Student: The target is a DUF3783 domain-containing protein from Acetoanaerobium, with this sequence: MEKIILYGLNDERTKQIHELLNNHGFENIKFISNEMSNCITGFLHDLDGYTPDRKDGVKAPEIEFMMISGFDGERINQLVSAFKTNQIERPVTSALTPSNKDWIFADLVNEVYEEHLYMTSQMNNQK

The starting design is a 65-residue minibinder: MTEEEAREIAREVLLRELGIPESFEITEVAPGDYSVVMKNLDPEEEERFEIIKAYLEELLKRRRQ

Predicted structure:
């Protein structure tokens, strides 16, 4: 089952992206608040065997993040294409993996965001 | 680290930074040294890929240790 998790969007971006996804046949969308960001990633994706455990005192940074699960390659291409063809900026995006499903979501968001900032810096410097 | 784990890392980086996670080949050219190749990139994607490739190959090498 395909699932899209969205985090860190303001109201305008939430409405924009929600409509984009619905218009392109993506139905299973879950919005994660900052208060839920200290849950285990697999729990947030509704995976079997995950409990609602949380890491007290940890929250994700306030940045846009999109995480997907249950997608095959064609569906991922369609998702990315929907953003590109409609000229809507895609949030920093990750897929659920055997490795990251056990991470606290906030820790994962922070790790992925740091890598993305580095890559963005490298690309701007080469312009 | 296994080749499967390296492929998983590569897929995640390519999804995030390029949006094309399924059109790459990964080869272990020496123990812990991986080479990543993509085809059919337009000029802008190719420029971005060269930066991503350098980062990714170094990342995979560090994870070997």
């Amino acid at each position: 089952m395909e699932k899209i998790i969205l985090y860190g969007l303001n109201d305008e971006r939430t409405k924009q992206i929600h409509e984009l996804l619905n218009n392109h046949g993506f139905e299973n969308i879950k919005f994660i608040s900052n208060e839920m960001s200290n849950c285990i990633t697999g729990f947030l994706h509704d995976l079997d065997g995950y409990t609602p455990d949380r890491k007290d005192g940890v929250k994700a940074p306030e940045i846009e993040f999109m995480m997907i699960s249950g997608f095959d390659g064609e569906r991922i291409n369609q998702l990315v294409s929907a953003f590109k063809t409609n000229q809507i900026e895609r949030p920093v995006t990750s897929a659920l993996t055997p490795s990251n499903k056990d991470w606290i979501f906030a820790d994962l968001v922070n790790e992925v965001y740091e890598e993305h900032l580095y890559m963005t810096s490298q690309m701007n410097n080469q312009k | 680290m296994t080749e499967e784990e390296a492929r998983e890392i590569a897929r995640e980086v390519l999804l995030r930074e390029l949006g094309i996670p399924e059109s790459f080949e990964i080869t272990e050219v020496a123990p812990g040294d991986y080479s990543v190749v993509m085809k059919n990139l337009d000029p802008e994607e190719e420029e971005r890929f060269e930066i991503i490739k350098a980062y990714l190959e170094e990342l995979l090498k560090r994870r070997r240790q």

Where does it sit?

Tutor: Its first helix lies along the target's Val92 to Ser99 stretch and reaches Glu115 and His116 on a target helix. Its second helix meets that target helix from Tyr118 to Gln126, and a binder loop touches the target's Gly73 and Ile76. All structures and binding outcomes here are predictions from modeling, not measurements.

Student: What does R48Y do, in the binder's second helix?

Tutor: Predicted binding is reduced. Arg48 rests against the target's Met123, and tyrosine adds Met119 and Thr120. However, binder Ile52 loses Met123, and binder Glu8 loses a hydrogen bond to the target's Ser99 backbone. The ring may displace useful contacts while making its own.

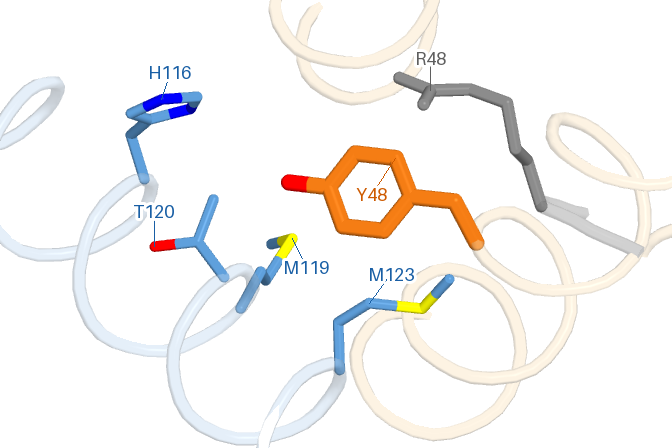
R48Y near Met119, Thr120 and Met123, with the old side chain gray, the new one orange and target residues blue. Throughout, dashed lines are the polar contacts of just the one model drawn; the text goes by what most predictions agree on, which may be fewer bonds.

Student: And R11F, in the first helix?

Tutor: It is computed to be unfavorable. Arg11 has no lasting contact with the target, yet with phenylalanine the complex cannot be placed reliably. The contacts don't explain why.

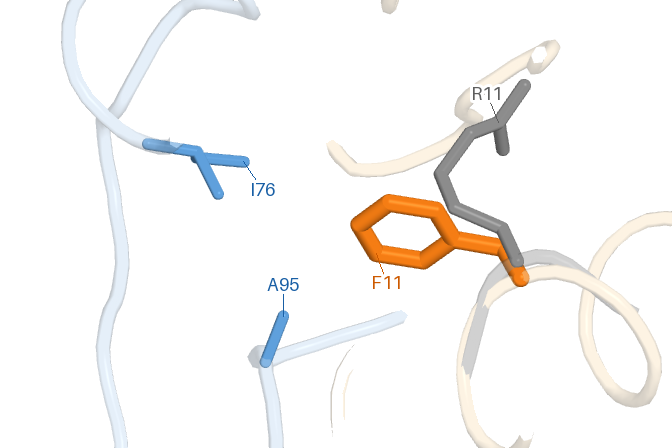
R11F beside the target's Ile76 and Ala95.

Student: How about E12N with M38Q?

Tutor: Predicted binding is improved, and this mutant becomes the best design so far. In the first helix, Asn12 still touches the target's Ser94 and Ala95 and hydrogen-bonds to the Ala95 backbone, but gives up glutamate's bond to Ser94 and contact with Thr97. Binder Leu15 gains a backbone hydrogen bond to the target's Arg90. A shorter, neutral side chain may fit this strand better, though strand residue 38, away from the interface, could also contribute.

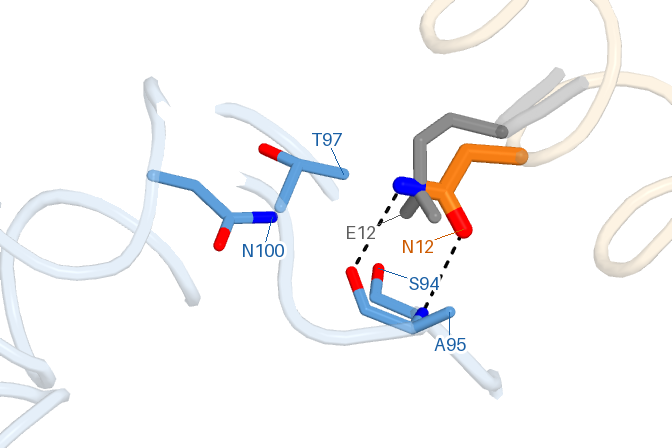
E12N with the target's Ser94, Ala95, Thr97 and Asn100.

Student: What follows from adding R16H and Y55N?

Tutor: Predicted affinity is much lower. In the first helix, Arg16 touches the target's Val92 and Val112 and forms a salt bridge with Glu115, which histidine loses. In the second, Asn55 gives up tyrosine's contact with the target's Tyr118 and hydrogen-bonds to Gln126. The binder also moves, and either substitution could be responsible.

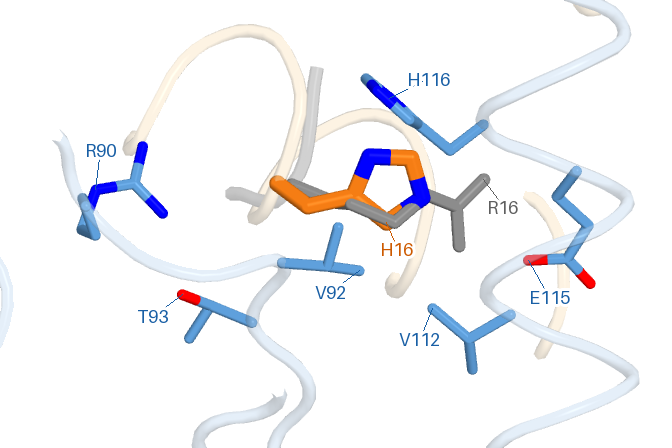
R16H among the target's Val92, Thr93, Val112, Glu115 and His116.

Student: What about E22R with I52W?

Tutor: The pair is predicted to weaken binding greatly. Before, loop residue Glu22 touches the target's Gly73, and Ile52 nestles against its Met119 and Met123. Afterward there is no trustworthy arrangement to inspect. Charge reversal and the bulky tryptophan are both plausible causes.

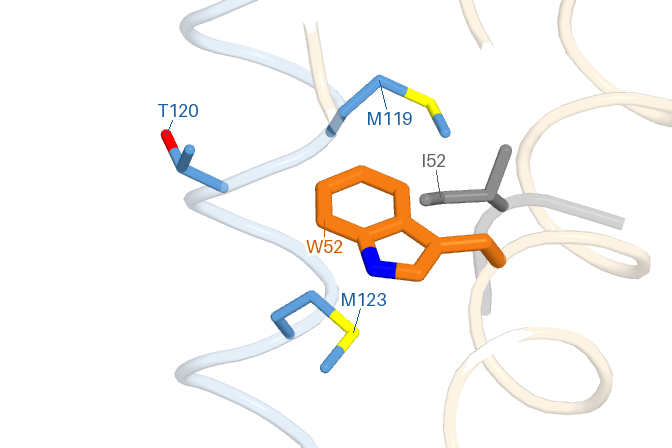
I52W near the target's Met119, Thr120 and Met123.

Student: And N12K with I52T?

Tutor: That is computed to be highly unfavorable. Again the binder's placement is uncertain. Lysine puts a long, charged side chain where Asn12 meets the target's Ala95 backbone, while threonine offers the target's methionines less nonpolar surface. Their effects can't be separated.

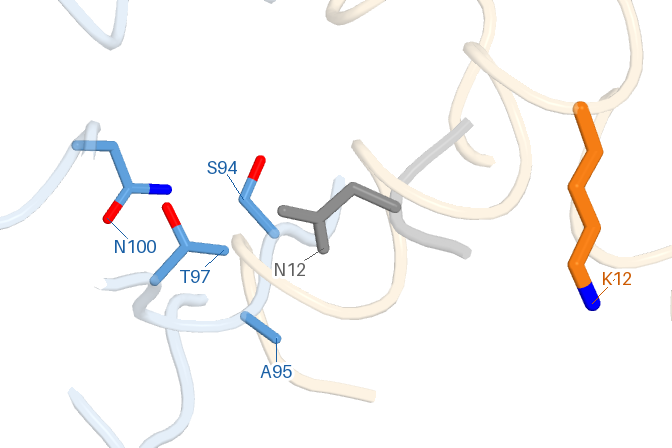
N12K, overlaid on the earlier design's pose, with the target's Ser94, Ala95 and Thr97.

Student: What happens with R48T?

Tutor: It is predicted to be very damaging. Threonine no longer reaches the target's Met123, and the binder repositions. Binder Glu22 leaves the target's Gly73, and Ile51 leaves Gln122 and Gln126, although Arg63 gains a salt bridge to Glu111. Arginine's long, flexible side chain may fit here in a way that neither threonine nor tyrosine matches.

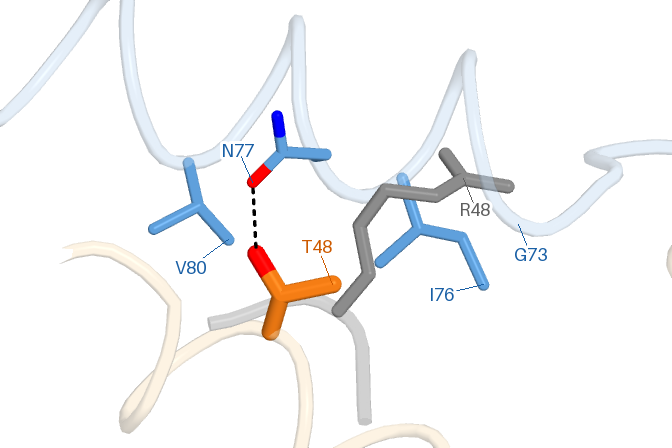
R48T, with the old binder overlaid on the new pose, near the target's Gly73, Ile76, Asn77 and Val80.

Student: How does S23N with Y55V fare?

Tutor: It is predicted to strengthen binding, so both mutations are kept. Loop residue 23 stays clear of the target. Val55 retains the target's Tyr118 and Met119 and adds Gln122, while binder Arg63 forms salt bridges with Glu111 and Glu115. A compact nonpolar side chain may let the helices settle together, but valine isn't tested alone.

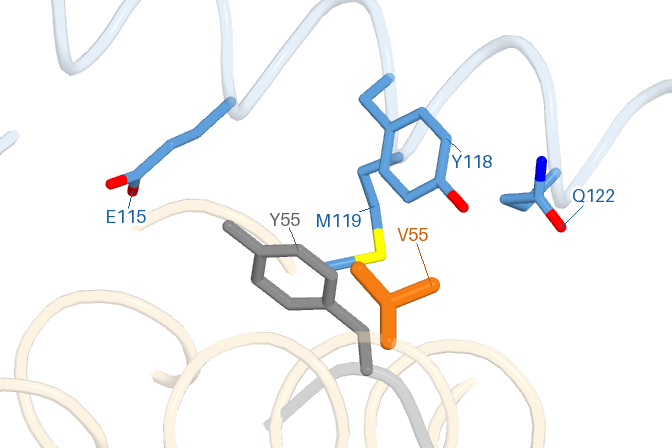
Y55V facing the target's Glu115, Tyr118, Met119 and Gln122.

Student: What does I20R do, in the loop after the first helix?

Tutor: Predicted binding is essentially unchanged, and Ile20 stays. Neither side chain engages the target consistently, which may be why such different chemistry is accepted.

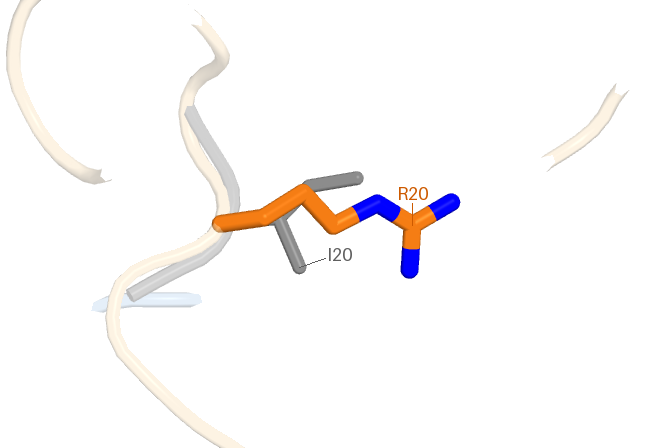
I20R, with no target residue close enough to draw.

Student: And E8Q with L15I, both in the first helix?

Tutor: Predicted binding is sharply reduced. Gln8 still touches the target's Thr97 and Pro98 but loses the hydrogen bond to Ser99, perhaps because an amide is a weaker acceptor than a carboxylate. Ile15 keeps the target's Arg90 and Thr93 and adds Ile76, yet binder Arg48 and Ile52 each lose a methionine contact. Neither mutation can be singled out.

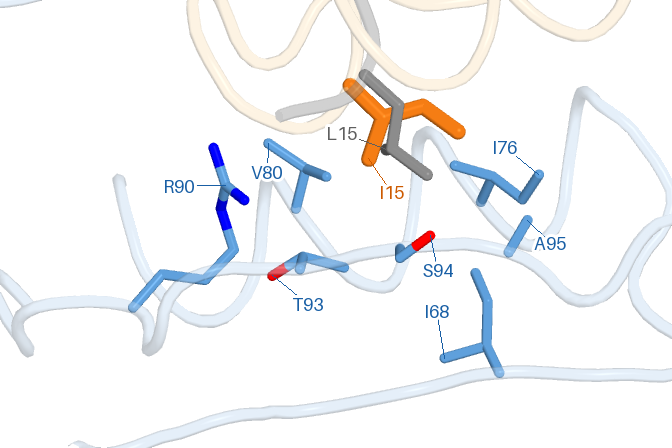
L15I among the target's Ile76, Arg90, Thr93, Ser94 and Ala95.

Student: What about R16I by itself?

Tutor: It is predicted to weaken binding greatly. Isoleucine touches the target's Thr93, Val112 and His116, and its backbone bonds to Arg90, but the Glu115 salt bridge is gone. Binder Arg48 also loses the target's Met123. Nonpolar contact apparently can't replace arginine's reach and charge.

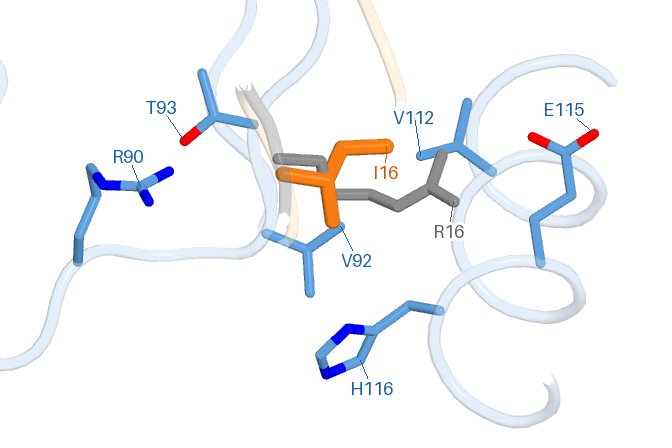
R16I with the target's Val92, Thr93, Val112, Glu115 and His116.

Student: And R64S, near the end of the second helix?

Tutor: Predicted affinity is higher, making this the best design so far. Neither arginine nor serine holds a contact with the target, so the interface offers no direct explanation.

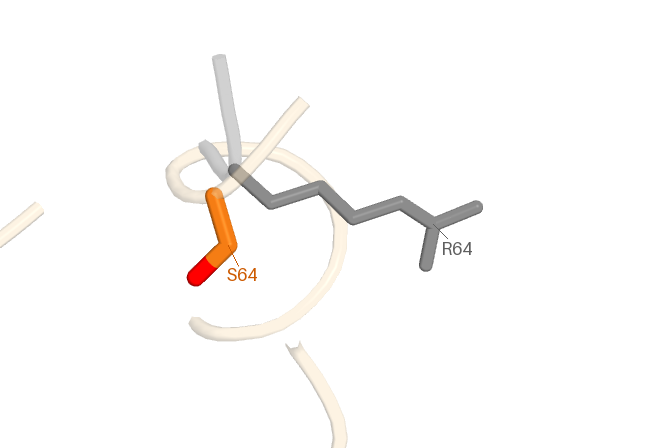
R64S, with no target residue within drawing range.

Student: How does E17Y with E22P turn out?

Tutor: It is computed to be unfavorable. In the first helix, Glu17 hydrogen-bonds to the target's His116 and touches Met119. Tyrosine keeps both neighbors, bonding instead to Glu115 and the His116 backbone. However, Pro22 leaves the target's Gly73, binder Pro21 leaves Ile76, and Arg48 leaves Met123. Those losses may outweigh whatever the ring adds.

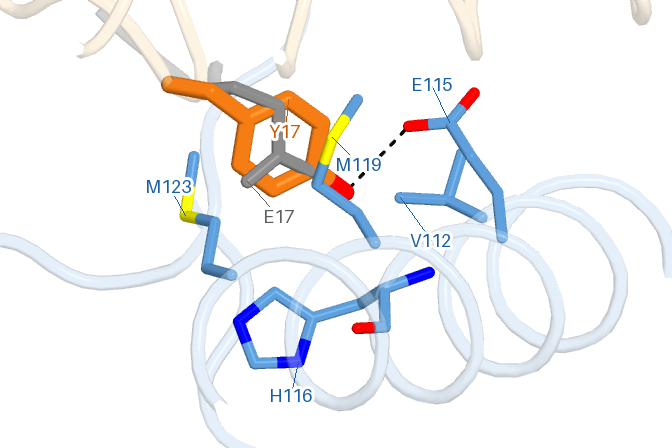
E17Y near the target's Glu115, His116 and Met119.

Student: What about E17V with R48Q?

Tutor: Predicted affinity is far lower. Valine's side chain can't hydrogen-bond to the target's His116 and touches Met123 instead, while Gln48 makes no lasting contact. Binder Ile51 loses the target's Gln122, and Ile52 loses Met119. This fits the earlier results at position 48, but valine may share the blame.

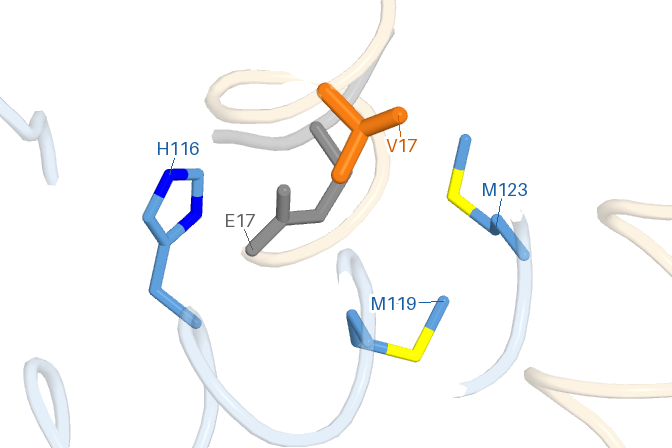
E17V with the target's His116, Met119 and Met123.

Student: And N40G, in a binder loop?

Tutor: It is predicted to be tolerated, with no clear gain, so Asn40 remains. The position is off the interface with either residue, and a loop can often accommodate glycine's flexibility.

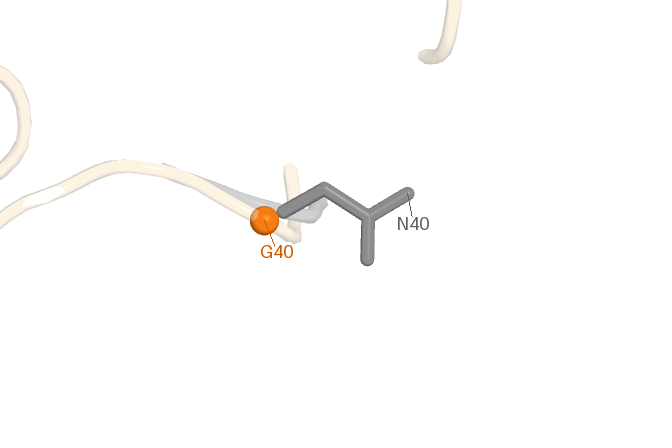
N40G, with no target residue near enough to show.

Student: What does E22D do?

Tutor: Predicted binding is greatly reduced. Aspartate keeps the charge but is one carbon shorter, and only grazes the target's Gly73. Binder Arg48 also loses the target's Met123, and Ile51 loses Gln122. Glutamate's length may help seat the whole binder, so charge alone seems insufficient.

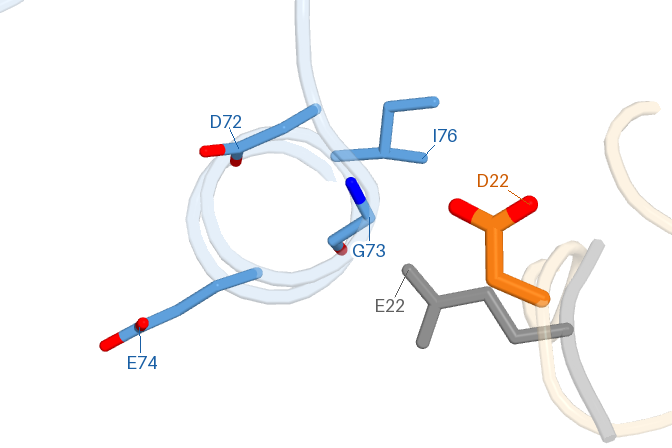
E22D beside the target's Asp72, Gly73, Glu74 and Ile76.

Student: And R16Q with V55M?

Tutor: The combination is predicted to be severely damaging. Gln16 hydrogen-bonds to the target's Arg90 and the Thr93 backbone but has no salt bridge to Glu115. Met55 leaves the target's Tyr118 and extends to Met123 and Gln126, while binder Glu8 loses its bond to Ser99. The result agrees with R16I, though methionine's own effect is unresolved.

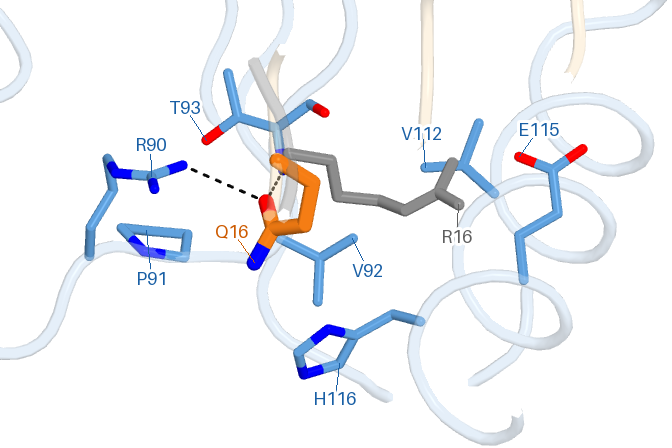
R16Q among the target's Arg90, Val92, Thr93, Glu115 and His116.

Student: Which design comes out best overall?

Tutor: The one carrying E12N, S23N, M38Q, Y55V and R64S. Its predicted binding is greatly improved over the start, and its interface is modeled with confidence. Its sequence is: MTEEEAREIARNVLLRELGIPENFEITEVAPGDYSVVQKNLDPEEEERFEIIKAVLEELLKRRSQ

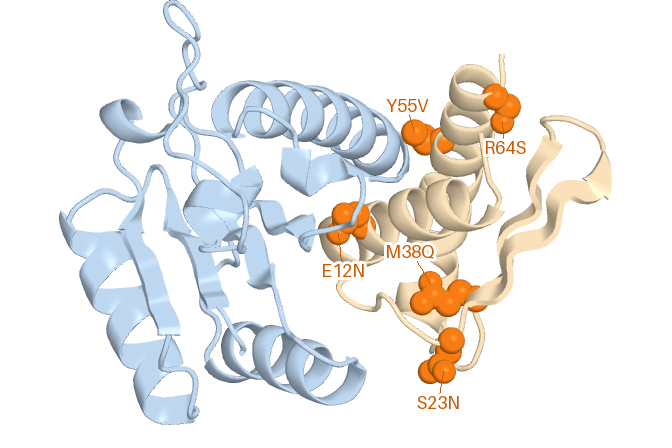
The final complex, with the target pale blue, the binder pale orange and side chains that differ from the start as orange spheres.

Student: So what does this target want from a binder?

Tutor: On the first helix, the predictions favor Arg16, long and positive, pairing with the target's Glu115. They also favor hydrogen-bonding side chains: Glu8 for the target's Ser99, a short neutral Asn12 for the Ala95 backbone, and Glu17 for His116, with Leu15 against Thr93. The evidence for those comes only from paired mutations. In the loop, Pro21 meets the target's Ile76, and Glu22 appears to need its full length to reach Gly73.

On the second helix, they favor Arg48 against the target's Met123, and modest nonpolar side chains, Ile51, Ile52 and Val55, along the face formed by Tyr118, Met119, Gln122 and Met123. Binder Arg63 adds a salt bridge to the target's Glu111.

The predictions argue against replacing Arg16 or Arg48, shortening Glu22, or putting phenylalanine at 11, and less conclusively against tryptophan or threonine at 52. Positions 20 and 40 accept the changes tried, and serine is favored at 64. Above all, avoid judging a mutation by its new contacts alone, since several mutants gain them while losing hold elsewhere, and their predicted binding is reduced.